Reshaping a minibinder against a Shewanella DUF2057 protein

The starting design is a helical minibinder of 78 residues, set against a DUF2057 domain-containing protein from Shewanella. All structures and binding effects here come from computation, not measurement.

Target: MKTRHFVSSLFASALTLFVANVASAATLTLPSELEVQGSEVKLVQQQKVLSLGSGKQLVEVVYRDLFADNADDSGAWITSAPLYLTLDVRSDDAYRLVLPEIVTQQDAETFIRMPKALLMSEGGQQQQLTLMNHQQLMEKIWLEK

Starting binder: SRERERRKRELEQRLREVQALLTFYQENKPPQVALREAKPGPGEIQEILAALIQNTEAAIVRAIAEIEELERQIAALN

In silico complex, binder last:
């Protein structure tokens, strides 16, 4: 039932405004296992590319991947709650987020518990970071000065 | 067919995931008053909080739309 015409209007308006407000030259390329939340992602050469503004930017993702199980064809989907990182974008850099090798379901569960990733810039600079969960982000917002 | 049932199961799994995300966002949406209570300063923390609120609102709208689309696709396979 499509009784949510107000939601459809808000969805279209929200997407239009968000896309129109993103005119940054900086980008973040994301691995296939991460789904970006709240922002539009473009596929460029089969890679997910998120446009970034300048200054302090918030990126919100969900980890999602399928791992083989038994012969029931369903497999085991492993998903996370939302995960967050902040970037301080000072120029029109091209960033790439790289995950550790995640092969098994146990690897994915380990990643979700401590989601370490590598942030690479176009110049080959690397920075290891840990994505935050929602509580950690709220602590950062309210407890850091 | 076997492929039809596999596709239906894939859609139902995605529906469960998006429903869980919607619940998460609805339970964890920061109130707008929190933005007003954030101290003015260099602006970096206020920018992050504002972005979180905007992302959460957009994610709720997207999740509701995706749930409706998934329900239509599942129904079409029945």
């Amino acid at each position: 039932m499509k009784t949510r015409h107000f939601v459809s209007s808000l969805f279209a308006s929200a997407l239009t405004l968000f896309v129109a407000n993103v005119a940054s030259a900086a980008t973040l390329t994301l691995p296939s296992e991460l789904e970006v939340q709240g922002s539009e992602v473009k596929l460029v050469q089969q890679q997910k590319v998120l446009s970034l503004g300048s200054g302090k930017q918030l990126v919100e993702v969900v980890y999602r991947d399928l791992f083989a199980d038994n012969a029931d064809d369903s497999g085991a989907w492993i998903t996370s709650a939302p995960l967050y990182l902040t970037l301080d974008v000072r120029s029109d850099d091209a960033y790439r987020l790289v995950l550790p090798e995640i092969v098994t379901q146990q690897d994915a569960e380990t990643f979700i518990r401590m989601p370490k990733a590598l942030l690479m810039s176009e110049g080959g600079q690397q920075q290891q970071l840990t994505l935050m969960n929602h509580q950690q982000l709220m602590e950062k917002i309210w407890l850091e000065k | 067919s076997r492929e039809r049932e596999r596709r239906k199961r894939e859609l139902e799994q995605r529906l469960r995931e998006v429903q869980a995300l919607l619940t998460f966002y609805q339970e964890n949406k920061p109130p707008q008053v929190a933005l007003r209570e954030a101290k003015p300063g260099p602006g970096e923390i206020q920018e992050i909080l504002a972005a979180l609120i905007q992302n959460t609102e957009a994610a709720i709208v997207r999740a509701i739309a995706e749930i409706e689309e998934l329900e239509r696709q599942i129904a079409a396979l029945n």

The binder's first helix crosses the target's strands, pairing Arg14 with target Glu35 and Glu17 with target Arg64. Its short second helix rests on target Trp142, and its third brings Ile48, Leu49 and Leu52 against the target's strands and helix. This design is the first template, and a mutant replaces it only if predicted to bind better. Changes are always in the binder.

Mutant 1. Q: Are Arg6 to Tyr, Ala34 to Tyr and Ala38 to Gln together a gain, a loss or neutral for predicted binding? A: Neutral. Position 6 gives up its salt bridge to target Asp73, and both second-helix positions leave target Trp142. These contacts seem dispensable.

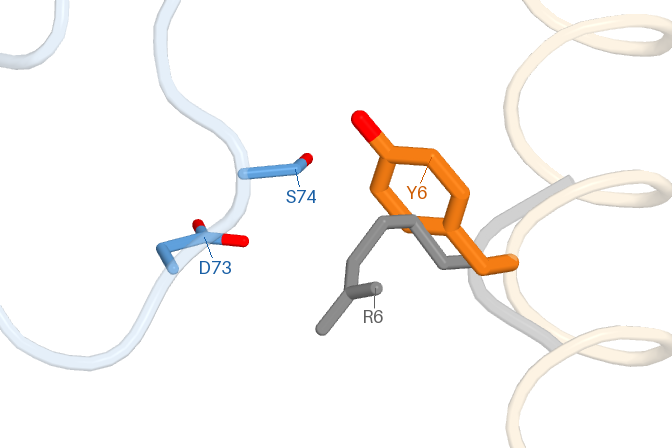
Arg6 to Tyr near target Asp73 and Ser74, with the old side chain gray, the new one orange and the target's residues blue. Each close-up shows one of several predicted models, with close polar atoms joined by dashes; some don't hold up in repeat predictions, and the text doesn't count them.

Mutant 2. Q: How does Gln19 to Glu rank against the template in predicted binding? A: Level. Neither side chain holds a target contact from this first-helix position, so the added charge has no evident partner.

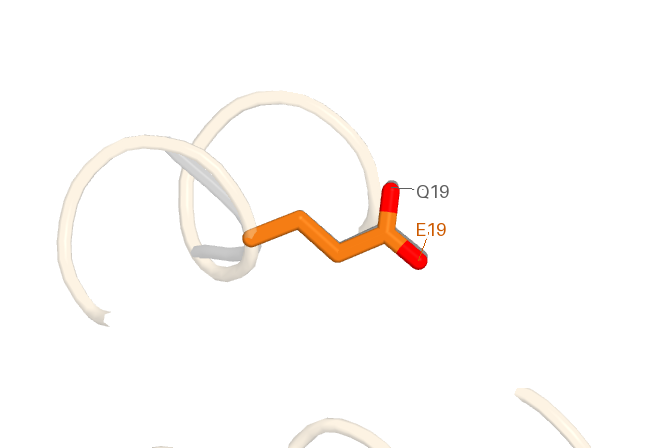
Gln19 to Glu, with no target residue near enough to draw.

Mutant 3. Q: Is modelled binding worse or better with Ala38 to Glu? A: Neither. Glutamate loses alanine's contact with target Trp142, while binder Pro31 settles against that ring, perhaps compensating.

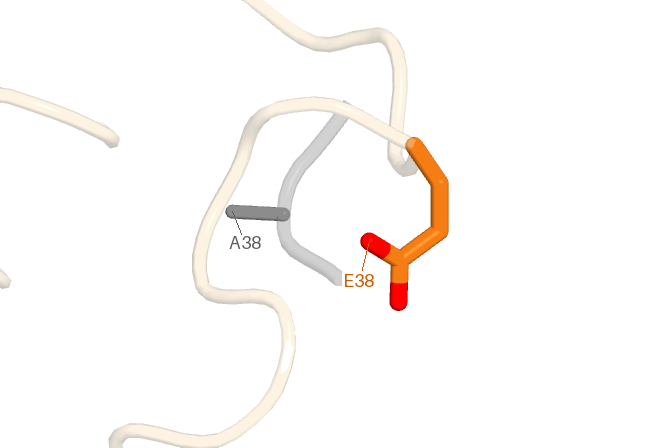
Ala38 to Glu, with the old binder laid onto the new pose and no target residue near enough to draw.

Mutant 4. Q: Does Arg72 to Gln make a weaker or stronger predicted partner? A: Apparently neither. The position lies late in the third helix and has no lasting target contact, charged or uncharged.

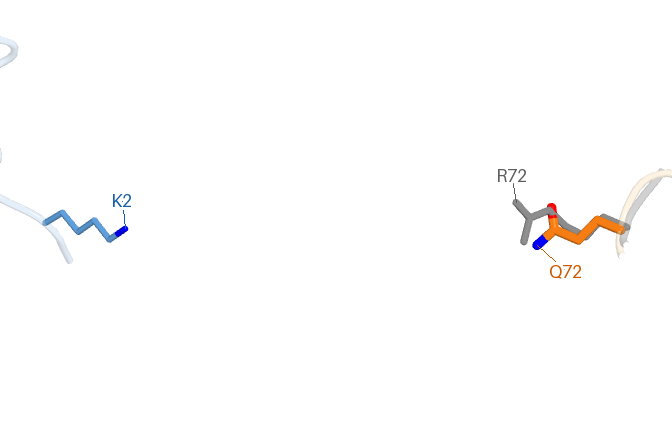
Arg72 to Gln, shown with target Lys2.

Mutant 5. Q: Does Val61 to Ala hurt or help computed binding? A: Neither. Both side chains lack a stable target contact in the third helix. Elsewhere, binder Leu21 slips off target Val62 and binder Ala38 off target Trp142, at no evident cost.

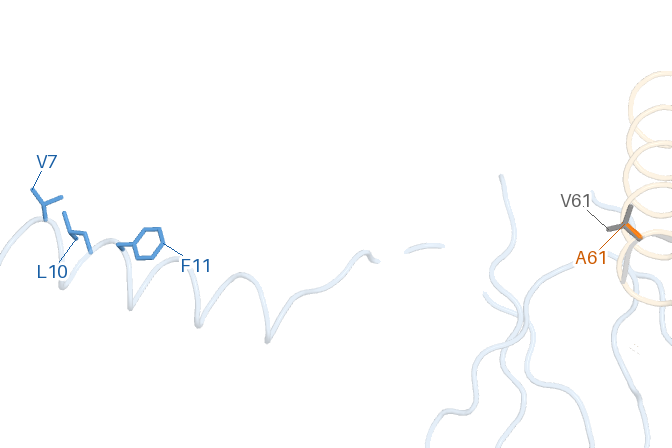
Val61 to Ala, shown with target Val7, Leu10 and Phe11.

Mutant 6. Q: Is Ala38 to Tyr expected to give a poorer binder than the template? A: No, an equivalent one. Tyrosine keeps the contact with target Trp142 and adds a hydrogen bond to the backbone of target Ile141, while binder Leu21 leaves target Val62. An extra bond need not bring a net benefit.

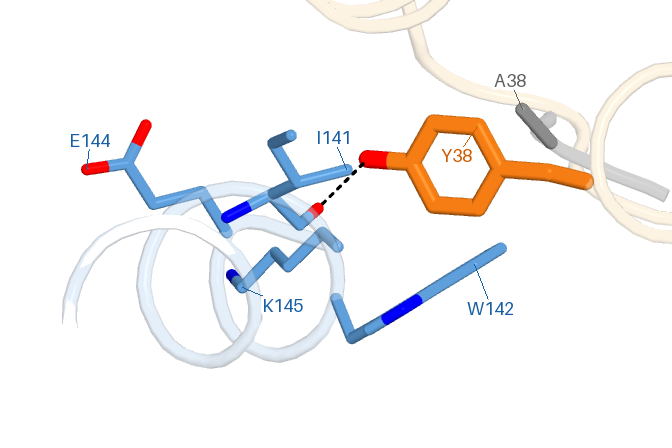
Ala38 to Tyr beside target Ile141, Trp142, Glu144 and Lys145.

Mutant 7. Q: Do Leu21 to Met, Ala34 to Val and Ile45 to Thr add up to a predicted gain, a loss or no difference? A: A loss. Leu21 rests on target Val62 and Pro82, whereas methionine only grazes Gln37 and Val62. Val34 merely brushes target Met138 and Trp142, though Thr45 still meets target Ile141. Binder Tyr25 also loses its hydrogen bond to target Gln37. Looser packing may be the cause, but no single change can be blamed.

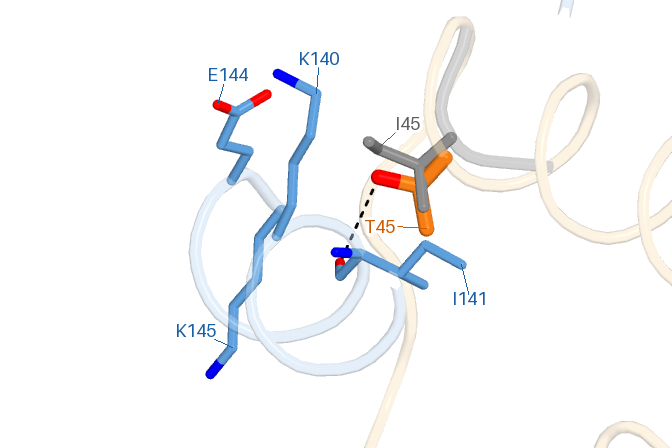
Ile45 to Thr beside target Lys140, Ile141, Glu144 and Lys145.

Mutant 8. Q: Where does Leu52 to Pro rank against the template in modelled binding? A: Far below. Leucine fits among target Leu58, Tyr84 and Leu137; with proline, no reliable bound arrangement emerges. Proline probably both empties this hydrophobic patch and, lacking a backbone NH, disrupts the third helix.

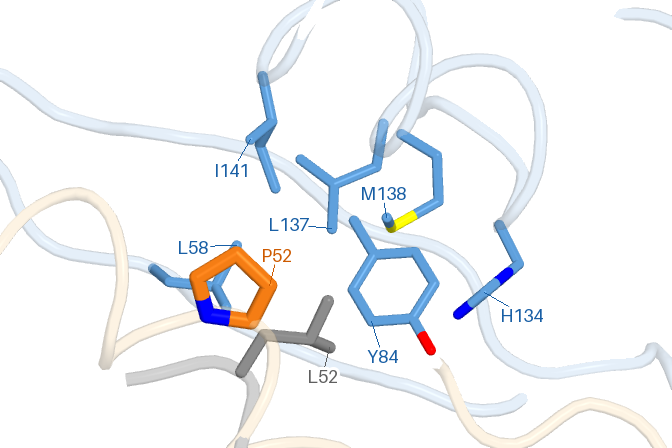
Leu52 to Pro, laid onto the earlier design's pose, among target Leu58, Tyr84, His134, Leu137, Met138 and Ile141.

Mutant 9. Q: Is predicted binding worse or better with Arg72 to Glu? A: Unchanged. Even with its charge reversed, this position does not engage the target.

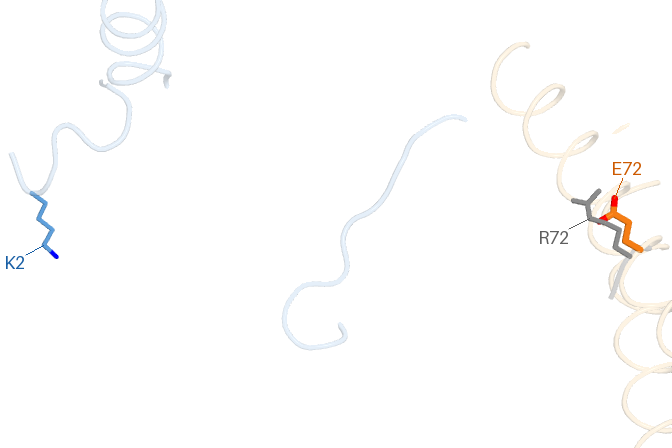
Arg72 to Glu, shown with target Lys2.

Mutant 10. Q: Is the Arg72 to Lys mutant a weaker or stronger partner in the model? A: Neither, it appears. Lysine keeps the positive charge and likewise finds no partner, so charge here seems immaterial.

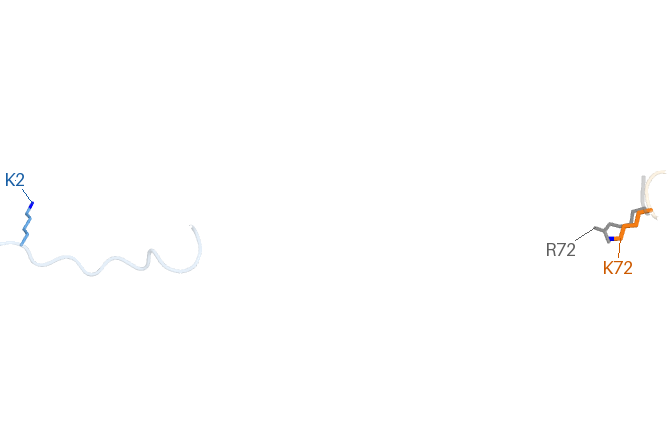
Arg72 to Lys, shown with target Lys2.

Mutant 11. Q: Do Arg14 to Glu, Glu47 to Val and Ile48 to Phe hurt or help predicted binding? A: They hurt badly. Position 14 loses its salt bridge to target Glu35. Val47, like the glutamate before it, only skims target Lys56. Phe48 keeps isoleucine's contacts with target Lys56, Thr86 and Ile141 and adds Gln57, but neighbouring binder Leu49 comes off Ile141. The broken charge pair or crowding by the ring could be responsible; their effects are not separated.

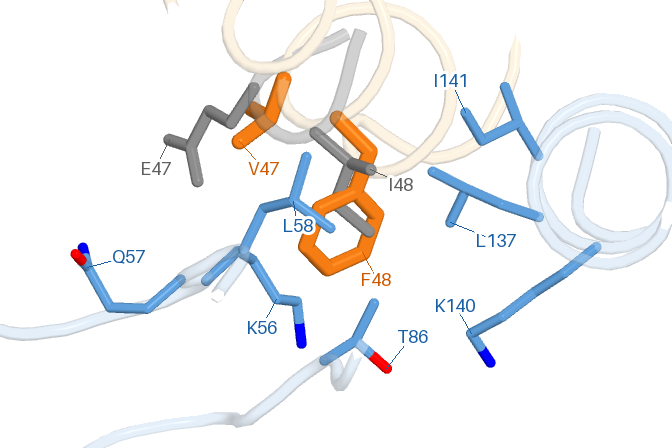
Ile48 to Phe and Glu47 to Val, with target residues including Lys56, Gln57, Thr86 and Ile141.

Mutant 12. Q: Is Arg62 to Gln predicted to give a poorer binder than the template? A: No, a better one. Arginine makes only glancing contact with target Val36 and Ser39. Glutamine lies against target Gly38 and hydrogen-bonds to its backbone. A shorter, neutral amide seems to suit this loop, where glycine leaves the main chain accessible. This mutant becomes the template.

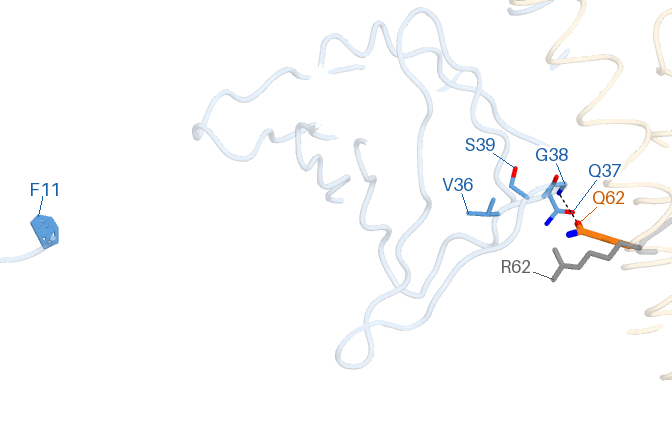
Arg62 to Gln beside target Phe11, Val36, Gln37, Gly38 and Ser39.

Mutant 13. Q: Is Asn55 to Asp a gain, a loss or neutral for computed binding? A: A loss. From the third helix, asparagine hydrogen-bonds to target Glu60 and the backbone of target Gln37, and touches Gly38. Aspartate loses these contacts and puts a negative charge near Glu60. The shapes are nearly identical, so the missing hydrogen-bond donor and the repulsion are the likely reasons.

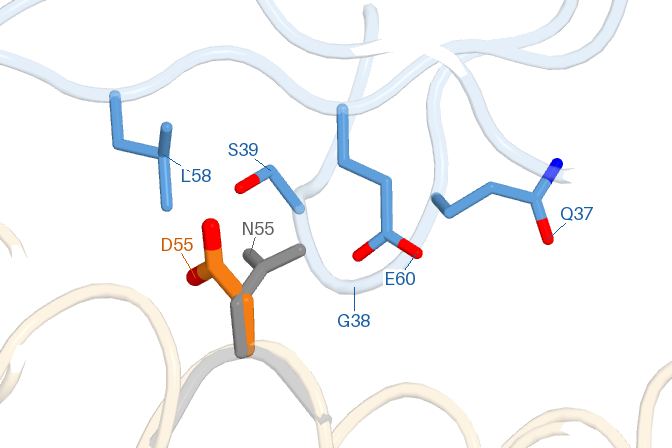
Asn55 to Asp among target Gln37, Gly38, Ser39, Leu58 and Glu60.

Mutant 14. Q: How does Ala38 to Arg rank against the template in expected binding? A: Level. Arginine forgoes the contact with target Trp142. The position tolerates small, aromatic and charged residues, which suggests that it contributes little.

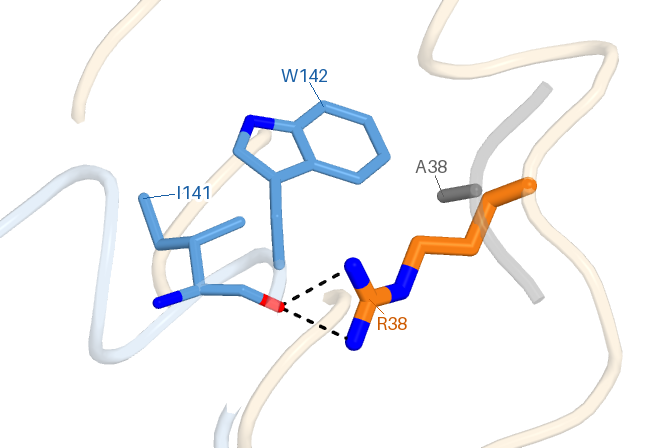
Ala38 to Arg near target Ile141 and Trp142.

Mutant 15. Q: Is modelled binding worse or better with Ala58 to Gln? A: Neither. Both residues sit against target Gly38 from the third helix, and the longer one adds no hydrogen bond. Binder Ile48 drifts from target Lys56 without apparent penalty.

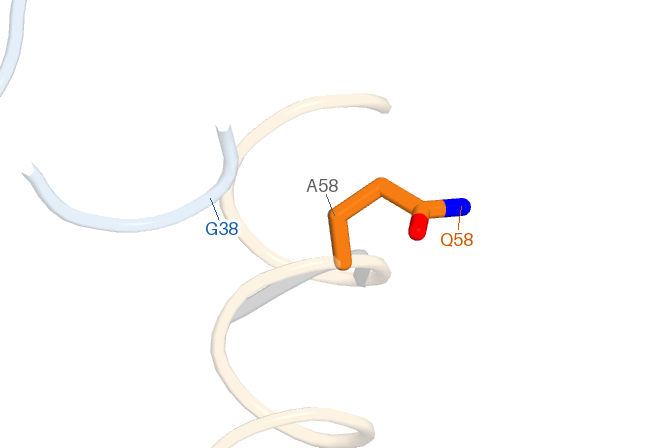
Ala58 to Gln beside target Gly38.

Mutant 16. Q: Do Gln19 to Glu, Tyr25 to His and Gln46 to Asn make a weaker or stronger predicted partner? A: Stronger, it appears. The smaller His25 keeps tyrosine's hydrogen bond and packing with target Glu60 but releases Gln37 and Pro82. Asn46, in a loop, lightly touches target Ile141 and Lys145, where glutamine had no firm contact; Glu19 stays clear. Binder Glu37 now meets target Trp142 and makes a backbone hydrogen bond with Lys145, which binder Pro40 also contacts, while a few packing contacts elsewhere lapse. This reseating may explain the gain. Gln19 to Glu alone was neutral, which points toward the other changes without isolating either. All three enter the template.

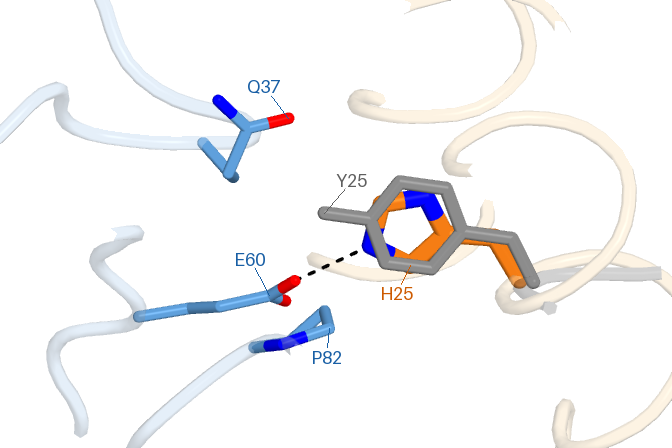
Tyr25 to His beside target Gln37, Glu60 and Pro82.

Mutant 17. Q: Do Phe24 to Met, Pro40 to Tyr and Ala58 to Gln hurt or help computed binding? A: They hurt. Phenylalanine spans target Pro82 and His134, while methionine touches Ala81 and Pro82 instead. Tyr40 loses proline's contact with target Lys145, and binder Glu37 lets go of Trp142 and Lys145. Gln58 stays on target Gly38 and was neutral alone, so losing the aromatic ring at 24 or the rigid loop proline seems the likelier cause.

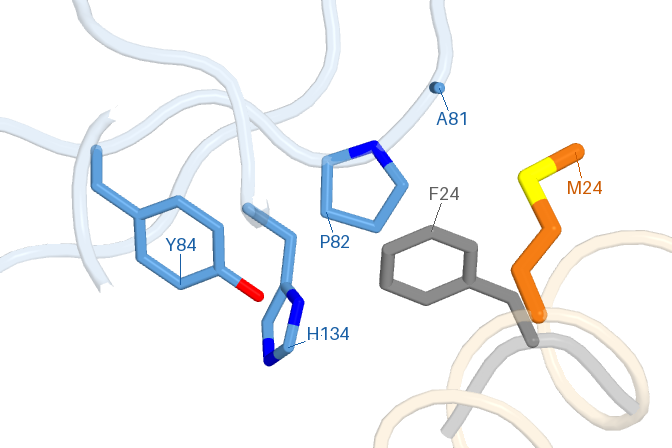
Phe24 to Met among target Ala81, Pro82, Tyr84 and His134.

The best design is mutant 16, carrying Gln19 to Glu, Tyr25 to His, Gln46 to Asn and Arg62 to Gln. It is predicted to bind far better than the start, with a confidently modelled interface.

Final binder: SRERERRKRELEQRLREVEALLTFHQENKPPQVALREAKPGPGEINEILAALIQNTEAAIVQAIAEIEELERQIAALN

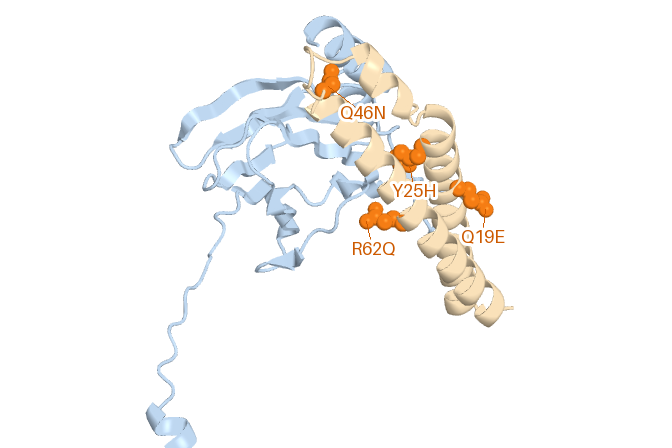
The final complex, with the target pale blue, the binder pale orange and the side chains that differ from the start as orange spheres.

What does this target want from a binder? The predictions favor a hydrophobic, helix-compatible residue at 52, facing target Leu58, Tyr84 and Leu137, with aliphatic Ile48 and Leu49 alongside on target Ile141. They favor neutral amides at the target's Gly38 loop: Asn55, which also bonds to target Glu60, and Gln62. On evidence from combined changes only, they also favor His25 at target Glu60, Arg14 at target Glu35, Leu21 and Phe24 on target Pro82, and Pro40 by target Lys145. Binder positions 19, 38, 58, 61 and 72 tolerate the changes tried. The predictions argue against proline at 52, a negative charge at 55, and the combination of an acid at 14, valine at 47 and a bulky ring at 48.